Substitutions in a minibinder against TsaB

The target was TsaB from Ignavibacteria, a subunit of the complex that adds a threonylcarbamoyl group to tRNA. Its site was a largely hydrophobic helical surface bordered by charged loops. All structures and binding effects were computed, not measured, and may be mistaken.

Target sequence: MKELFPLLSIETTSELCSVAVLFDENKYADLNYRDKHIHSESLVLFIQNLLNSAKLTLRDIKAIAVSSGPGSFTGIRIGYSAAKGIAFGLDIPVIPVPTFSAFALEISDFYKDDLDFAIAVKANTTEYYFGEFSKSAGGLKEITSPQLINKSDLSIYAGKKLIFSDADEKDTVKNYLPKAYFVGKWAFEYGRSNIKYDFDFIEPNYIKKFIPKVKDES

Starting binder, 89 residues: MRDAVEFLRNVLRRFARNRNEDSAAAVIDALKFLFVQFPGTEGFDVPLSGLTAEDLARMSVEELIERLRDFGKEGVRELVEEAARDLER

Backbone model:
Amino acid sequence: MKELFPLLSIETTSELCSVAVLFDENKYADLNYRDKHIHSESLVLFIQNLLNSAKLTLRDIKAIAVSSGPGSFTGIRIGYSAAKGIAFGLDIPVIPVPTFSAFALEISDFYKDDLDFAIAVKANTTEYYFGEFSKSAGGLKEITSPQLINKSDLSIYAGKKLIFSDADEKDTVKNYLPKAYFVGKWAFEYGRSNIKYDFDFIEPNYIKKFIPKVKDES
Amino acid sequence: MRDAVEFLRNVLRRFARNRNEDSAAAVIDALKFLFVQFPGTEGFDVPLSGLTAEDLARMSVEELIERLRDFGKEGVRELVEEAARDLER
């Protein structure tokens, strides 16, 4: 997959705004910024700052990997919008990357031994997005695709597995946030079938549909 | 300048083919990404005359070109004129 490099990658599904450029399988630069509110102008500026620091020009980027969810509804849309906009201008493909697959790759990279584990990411005050993965000599395998569960059922679903979470929750490996480097790494290692040259109508994985809260407007 | 002209031309062509809010949001982000290179473009989205993705989705490519001309600092206006010159109408 050498033709994808330099690869720009974007992960905005959590509180961490993460952007990376991968020059090859091993060499990369990234910028990470943790904020409660991600704004489209902030993301675009971060990408420009990253490319400038990496001494890359507009035409150097060959593809854009973007985390597709599940996660923050607003964050996903901001990431997709930036990825599509820049890819339109550069006439390059977009690679949607399942958020939990990239996150599982991140977790598995830090653990040397075989590991069965769960990921639980905040969906709202009462629910998690929940998935399960297995790392072995054969590689990383998805056991349970991301689904909504009630927070009270977490131990039932996870059993005795280690649980990695973006939240400060009891009995979890806490405050573990997805990073754009692993979005890019997943794209070049596993993402061949995900490369989209006709991406005008690609949509994120919205397990939970966004229903805006109605406000009294003056 | 040549790379920036081609970037803008590609964005305008894609906008002309696809007129929904998601495509319009991507166009706005592409414009922000491109124009941050010009002096005095900090806060580019604010001077776009309050242009939202919703507004853009209802707009023709010709109307967008006019709005960009009217926004423009000297370098942006020149870029817009060059990109627009080669568009098929």
């Amino acid at each position: 997959m050498k033709e994808l490099f330099p690869l720009l990658s974007i992960e905005t599904t959590s509180e961490l705004c993460s952007v990376a450029v991968l020059f090859d399988e091993n060499k990369y630069a990234d910028l990470n910024y943790r904020d409660k509110h991600i704004h489209s102008e902030s993301l675009v500026l971060f990408i420009q700052n990253l490319l400038n620091s990496a001494k890359l020009t507009l035409r150097d980027i060959k593809a854009i990997a973007v985390s597709s969810g599940p996660g923050s509804f607003t964050g996903i849309r901001i990431g997709y919008s930036a990825a599509k906009g820049i890819a339109f201008g550069l006439d390059i493909p977009v690679i949607p990357v399942p958020t939990f697959s990239a996150f599982a790759l991140e977790i598995s990279d830090f653990y040397k031994d075989d590991l069965d584990f769960a990921i639980a990411v905040k969906a709202n005050t009462t629910e998690y997005y929940f998935g399960e993965f297995s790392k072995s000599a054969g590689g990383l395998k998805e056991i349970t695709s991301p689904q909504l569960i009630n927070k009270s059922d977490l131990s039932i679903y996870a059993g005795k597995k280690l649980i990695f979470s973006d939240a400060d929750e009891k009995d979890t490996v806490k405050n573990y946030l997805p990073k754009a480097y692993f979005v890019g790494k997943w794209a070049f290692e596993y993402g061949r079938s995900n490369i989209k040259y006709d991406f005008d109508f690609i949509e994120p994985n919205y397990i939970k549909k966004f229903i805006p809260k109605v406000k009294d407007e003056s | 300048m040549r790379d920036a002209v081609e970037f803008l031309r590609n964005v305008l062509r894609r906008f002309a083919r696809n007129r929904n809010e998601d495509s319009a949001a991507a166009v706005i982000d592409a414009l922000k990404f491109l124009f941050v290179q010009f002096p005095g473009t900090e806060g580019f989205d604010v001077p776009l005359s309050g242009l939202t993705a919703e507004d853009l989705a209802r707009m023709s490519v010709e109307e967008l070109i006019e709005r960009l001309r009217d926004f423009g600092k000297e370098g942006v206006r020149e870029l817009v004129e060059e990109a627009a010159r080669d568009l098929e109408r």

The binder's first helix lay against target Phe88, Gly89 and Leu90, while its second reached from target Ser81 across to Val44 and Leu58. Each mutant was compared with the working design, the best found up to that point.

Tyrosine in place of binder Asn10 and asparagine in place of Asp29 ranked far worse, with no reliable pose. Asn10, in helix 1, had hydrogen-bonded to the backbone of target Gly89, and Asp29, in helix 2, to target Ser81 and the Ala82 backbone. A bulky ring or a lost charge could have disturbed these bonds.

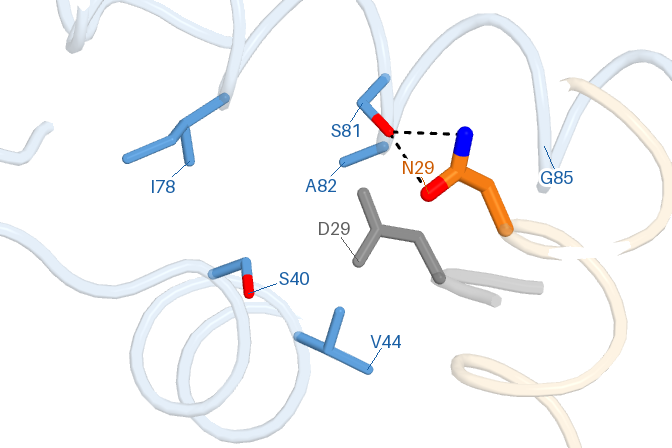
Asparagine (new, orange) in place of Asp29 (old, gray), near target Ser81 and Ala82 (blue). In every panel, a dashed line is a polar contact in that particular model; only those that persist from model to model count as bonds in the text.

Lysine in place of binder Asp29, with glutamate in place of Asp45 in helix 3, was computed to be unfavorable. The lysine hydrogen-bonded to target Ser40 and Ser81 but gave up Val44 packing and the Ala82 backbone bond, while binder Ala25 lost its backbone bond to Ser81. Glu45 only grazed target Glu41.

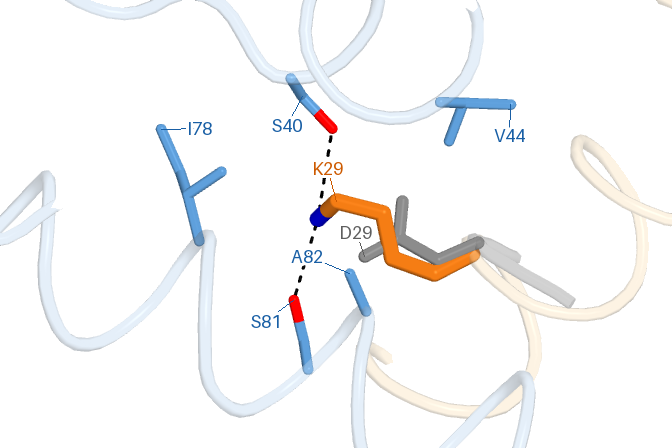
Lysine in place of Asp29, with target Ser40, Ser81 and Ala82.

With methionine in place of binder Phe7 and histidine in place of loop residue Asn18, the model found binding much less likely and gave no trustworthy placement. Phe7, in helix 1, had covered target Gly89 and Leu90, and Asn18 had rested on target Phe201. Glycine leaves the backbone exposed, which may suit a flat ring better than a flexible chain.

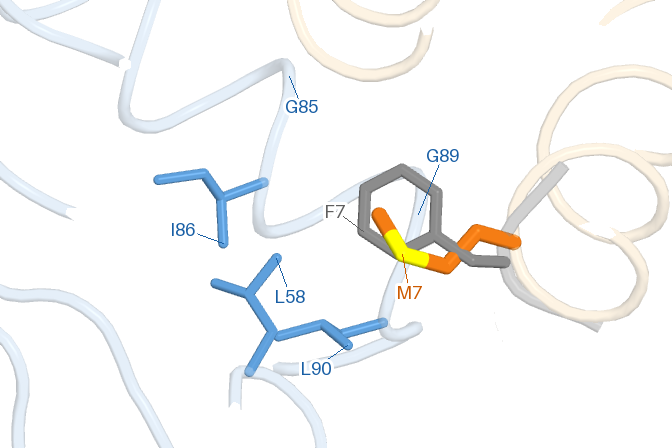
Methionine in place of Phe7, with target Gly89 and Leu90.

Asparagine in place of binder Phe7 and methionine in place of Phe33 were far inferior by the score, leaving the pose uncertain. From helix 2, Phe33 had filled a hydrophobic patch including target Val44, Ile47, Leu51, Leu58 and Ile86. Removing both rings probably cost much of the nonpolar packing.

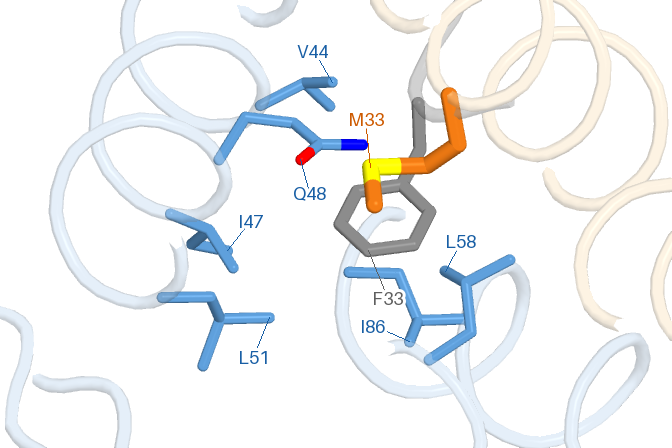
Methionine in place of Phe33, overlaid on the earlier pose with target Ile47, Leu58 and Ile86.

A mutant with glycine in place of binder Asn10, asparagine in place of Arg14, aspartate in place of loop residue Asn20 and phenylalanine in place of Asp29 ranked much worse. No dependable pose emerged. Arg14, in helix 1, had lain on target Phe88 and formed salt bridges with Asp91 and Asp200, which a short, neutral amide cannot reproduce. Phenylalanine also lacks the hydrogen-bonding groups of Asp29.

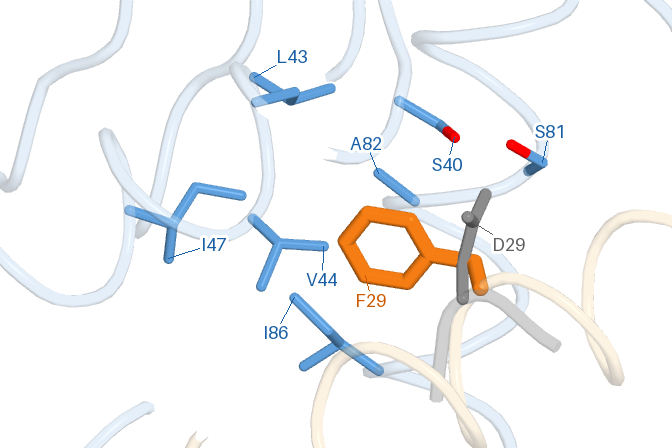
Phenylalanine in place of Asp29, with target Val44, Ser81 and Ala82.

Threonine in place of binder Val11, tyrosine in place of Arg14, glutamate in place of Asp29 and isoleucine in place of Ala30 were computed to be strongly unfavorable. The binder could not be placed reliably. Val11, in helix 1, had packed against target Phe88, and Ala30, in helix 2, against Gly85. Isoleucine may have crowded that close approach, though the Arg14 charge was also gone.

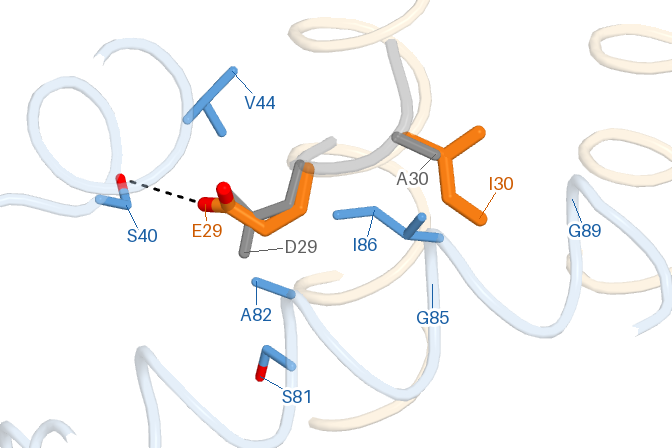
Glutamate in place of Asp29 and isoleucine in place of Ala30, with target Ser81, Ala82 and Gly85.

Binding was much less likely, by the model, with methionine in place of binder Asn20, asparagine in place of Ala25, isoleucine in place of Ala30 and tryptophan in place of Gln37. The pose was unresolved. Asn20 had only skimmed target Phe201, and Gln37, in helix 2, target Gln48 and Leu58. Crowding at Gly85 was again plausible, but every change added bulk.

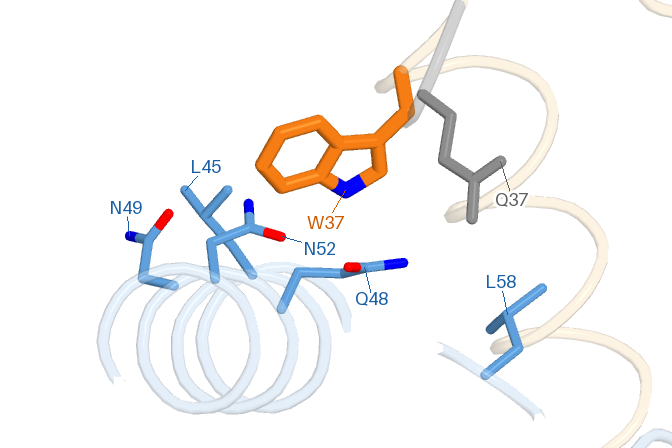
Tryptophan in place of Gln37, overlaid on the earlier pose with target Gln48 and Leu58.

Glutamate in place of binder Asp3, glycine in place of Phe7, lysine in place of Arg14 and asparagine in place of Asp22 ranked far worse, without a credible pose. Asp3, in helix 1, had paired with target Arg59, and Asp22, in helix 2, with Arg77. Charge was conserved at positions 3 and 14, so suspicion fell on the missing ring, the neutralized Asp22 or the loss of arginine's broad guanidinium group.

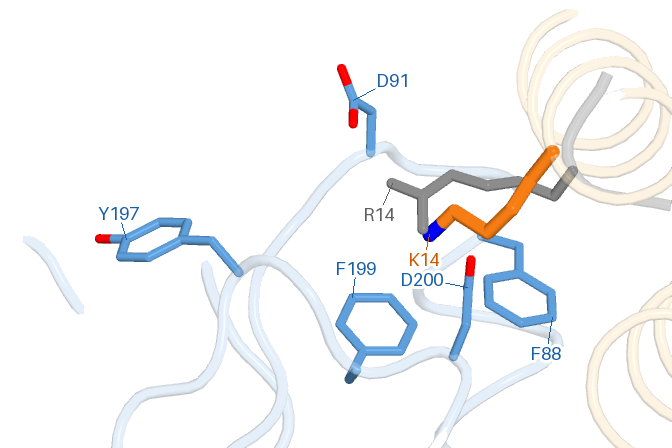
Lysine in place of Arg14, overlaid on the earlier pose with target Phe88, Asp91 and Asp200.

Aspartate in place of binder Phe7 and glutamate in place of Arg14 made a greatly inferior mutant by the score. Its placement was unreliable. In the earlier pose, one new acid would face the nonpolar surface at target Leu90, and the other would likely repel target Asp91 and Asp200.

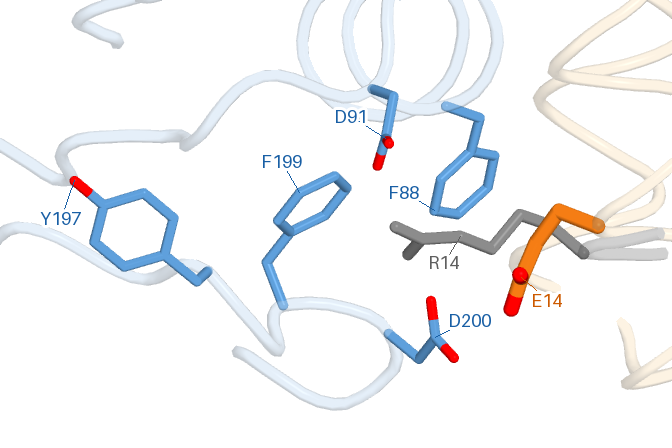
Glutamate in place of Arg14, overlaid on the earlier pose with target Asp91 and Asp200.

Serine in place of binder Asn18, glutamate in place of Asp29, serine in place of Gln37 and alanine in place of Pro47 ranked better, and this mutant became the working design. The longer Glu29 hydrogen-bonded to target Ser40 and still packed on Ser81 and Ala82, although the old hydrogen bonds there, including binder Ala25's, were lost. Ser37 gained a hydrogen bond to target Gln48, Ser18 drew back from Phe201, and Ala47, in helix 3, stayed off the interface. The new bonds may have helped, but no substitution was isolated.

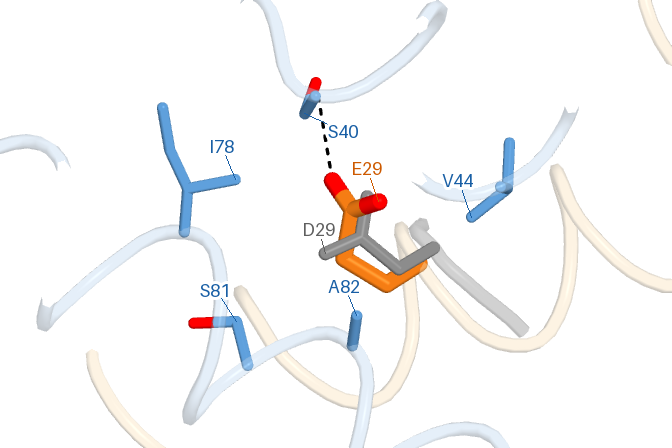
Glutamate in place of Asp29, with target Ser40, Ser81 and Ala82.

Alanine in place of binder Glu6, serine in place of Phe7, glutamine in place of Asn10 and glutamate in place of Val36 were computed to be highly unfavorable. No pose was convincing. Helix 1 gave up both the Phe7 ring and Glu6, which had been paired with target Arg59. In helix 2, Glu36 would bring a charge near target Val44 and Leu45.

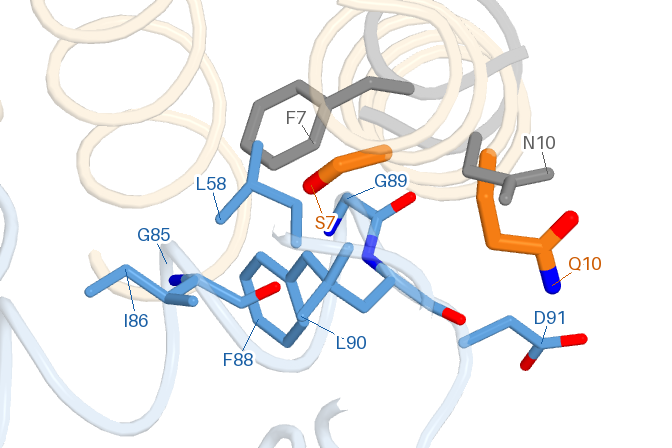
Serine in place of Phe7 and glutamine in place of Asn10, overlaid on the earlier pose with target Gly89 and Leu90.

Leucine in place of binder Phe7, with glutamate in place of Ala25, ranked much worse. Leucine packed on target Leu58 and Gly89 but missed Leu90. Glu25, in helix 2, gained a salt bridge to target Arg77, while binder Arg17 lost its bridge to Asp200 and Glu29 its bond to Ser40. Hydrophobicity alone may not suffice at position 7, though Glu25 could also have been responsible.

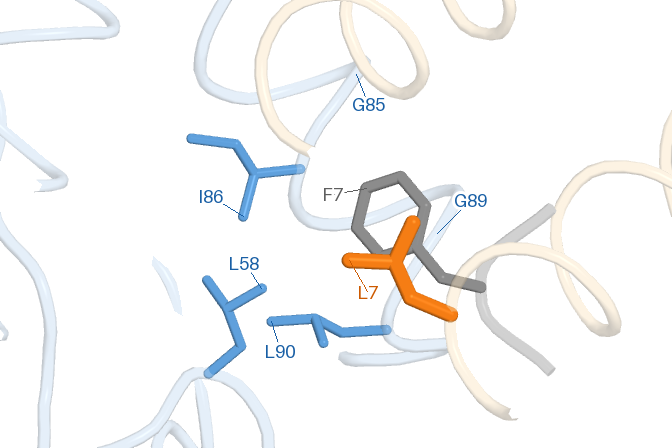
Leucine in place of Phe7, with target Leu58, Gly89 and Leu90.

Leucine in place of binder Phe44 and glutamate in place of Asp55 were superior by the score and were carried into the working design. These positions, in helices 3 and 4, had no lasting target contact before or after, so the interface did not explain the gain. Glutamate's greater helix propensity might have steadied the fold.

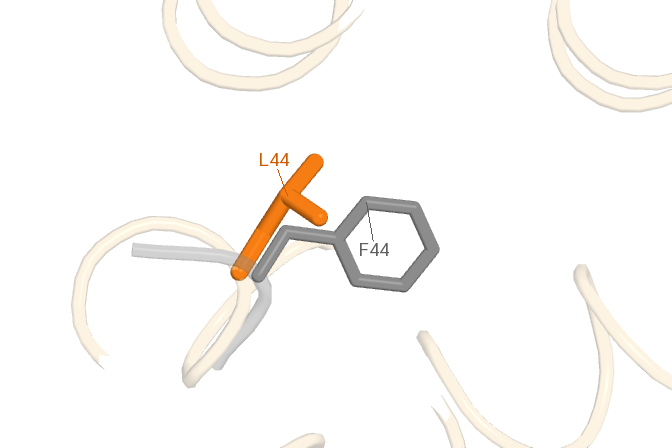
Leucine in place of Phe44, with no target residue close enough to draw.

The model rated binding less likely with serine in place of binder Phe35 and alanine in place of Gly72. Neither position, in helix 2 and a loop respectively, held a contact with the target. Yet binder Phe33 and Val36 lost their packing on target Gln48, while Lys32 gained a salt bridge to Glu41. Phe35 may have supported the binding helix from behind.

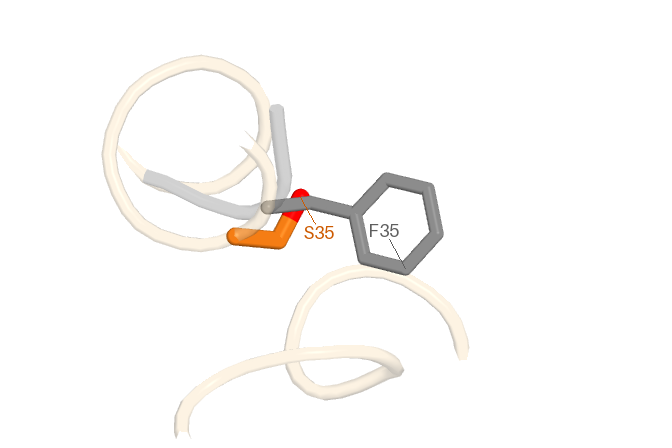
Serine in place of Phe35, with no target residue close enough to draw.

Valine in place of binder Leu56, again with alanine in place of Gly72, ranked about the same and was not kept. Both lay off the interface, position 56 in helix 4. Binder Ser18 and Ser23 gained packing on target Asp200 and Phe88, respectively, and Phe33 again lost Gln48. Since Ala72 was tolerated here, Ser35 was the likelier cause of the preceding decline.

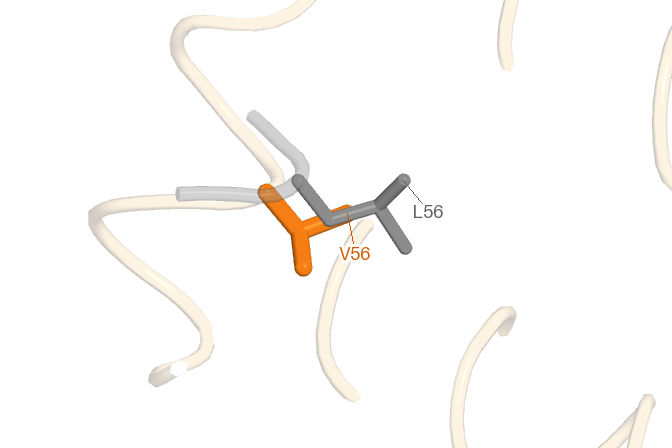
Valine in place of Leu56, with no target residue close enough to draw.

Serine in place of binder Val11, proline in place of Ala25, tyrosine in place of Ala26 and methionine in place of Phe38 were far inferior by the score. The pose shifted. Tyr26, in helix 2, kept alanine's packing on target Lys84 and Phe88 and reached the Phe199 backbone with a hydrogen bond. However, Ser11 scarcely met Phe88, loop residue 38 lost target Leu58, and binder Arg14 lost Asp200. Tyrosine's bulk or proline's backbone strain may have displaced the helix.

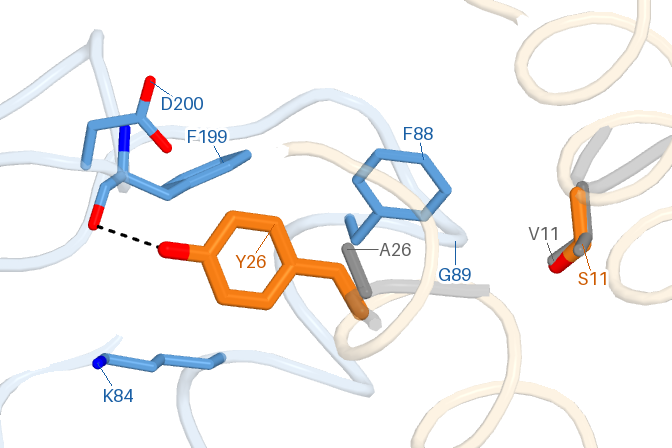
Tyrosine in place of Ala26 and serine in place of Val11, with the old binder overlaid on the new pose near target Phe88 and Phe199.

Glycine in place of binder Val11, serine in place of Ala25, proline in place of Val27 and glutamate in place of Lys32 ranked far worse, with no secure pose. Both valines had packed against target Phe88, whereas Ala25 and Lys32 had made only glancing contacts. Glycine and proline probably weakened helices 1 and 2 as well as that packing.

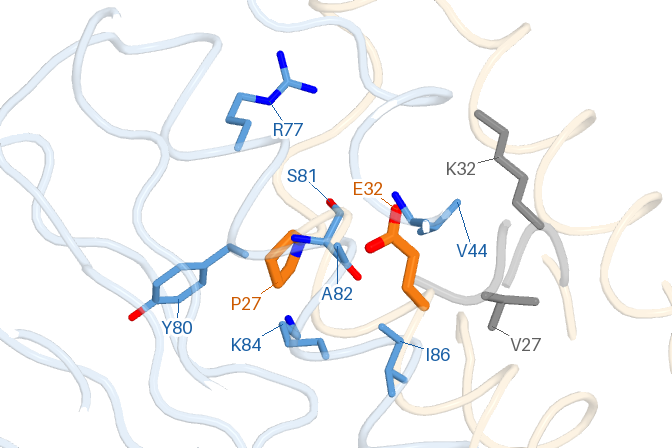
Glutamate in place of Lys32 and proline in place of Val27, overlaid on the earlier pose with target Val44, Ser81 and Lys84.

The best design carried Ser18, Glu29, Ser37, Leu44, Ala47 and Glu55. It ranked far better than the start, and its predicted interface was confident, although the hydrogen bonds from Glu29 and Ser37 were not evident in the final model.

Final binder: MRDAVEFLRNVLRRFARSRNEDSAAAVIEALKFLFVSFPGTEGLDVALSGLTAEELARMSVEELIERLRDFGKEGVRELVEEAARDLER

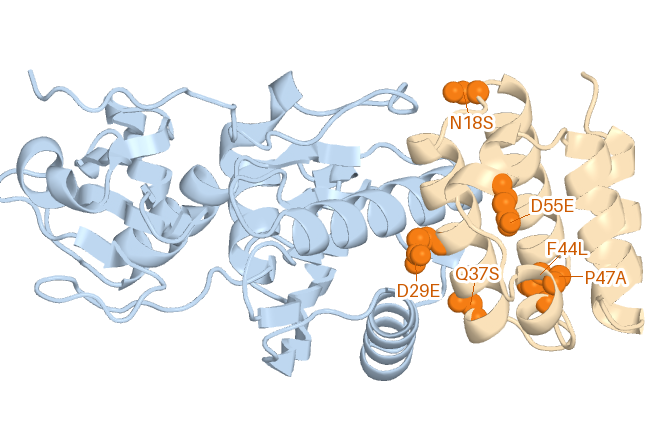
The final complex, with the target pale blue, the binder pale orange and side chains differing from the start as orange spheres.

The predictions favored a binder with phenylalanine at position 7 over target Gly89 and Leu90, and at 33 against target Val44, Ile47, Leu58 and Ile86, flanked by binder Val36 and Phe38. Compact nonpolar side chains at 11, 26 and 27 suited target Phe88, as alanine at 30 suited Gly85. The preferred design kept Asn10 bonded to the target's Gly89 backbone, glutamate at 29 beside Ser81, an acid at 3 facing Arg59, and arginines at 14 and 17 by the acidic Asp91 and Asp200 edge. Because substitutions came in groups, these roles remained inferences. The predictions argued against replacing either central phenylalanine or Arg14, adding bulk at 26 or 30, putting glycine or proline into the binding helices, and stripping the ring from Phe35.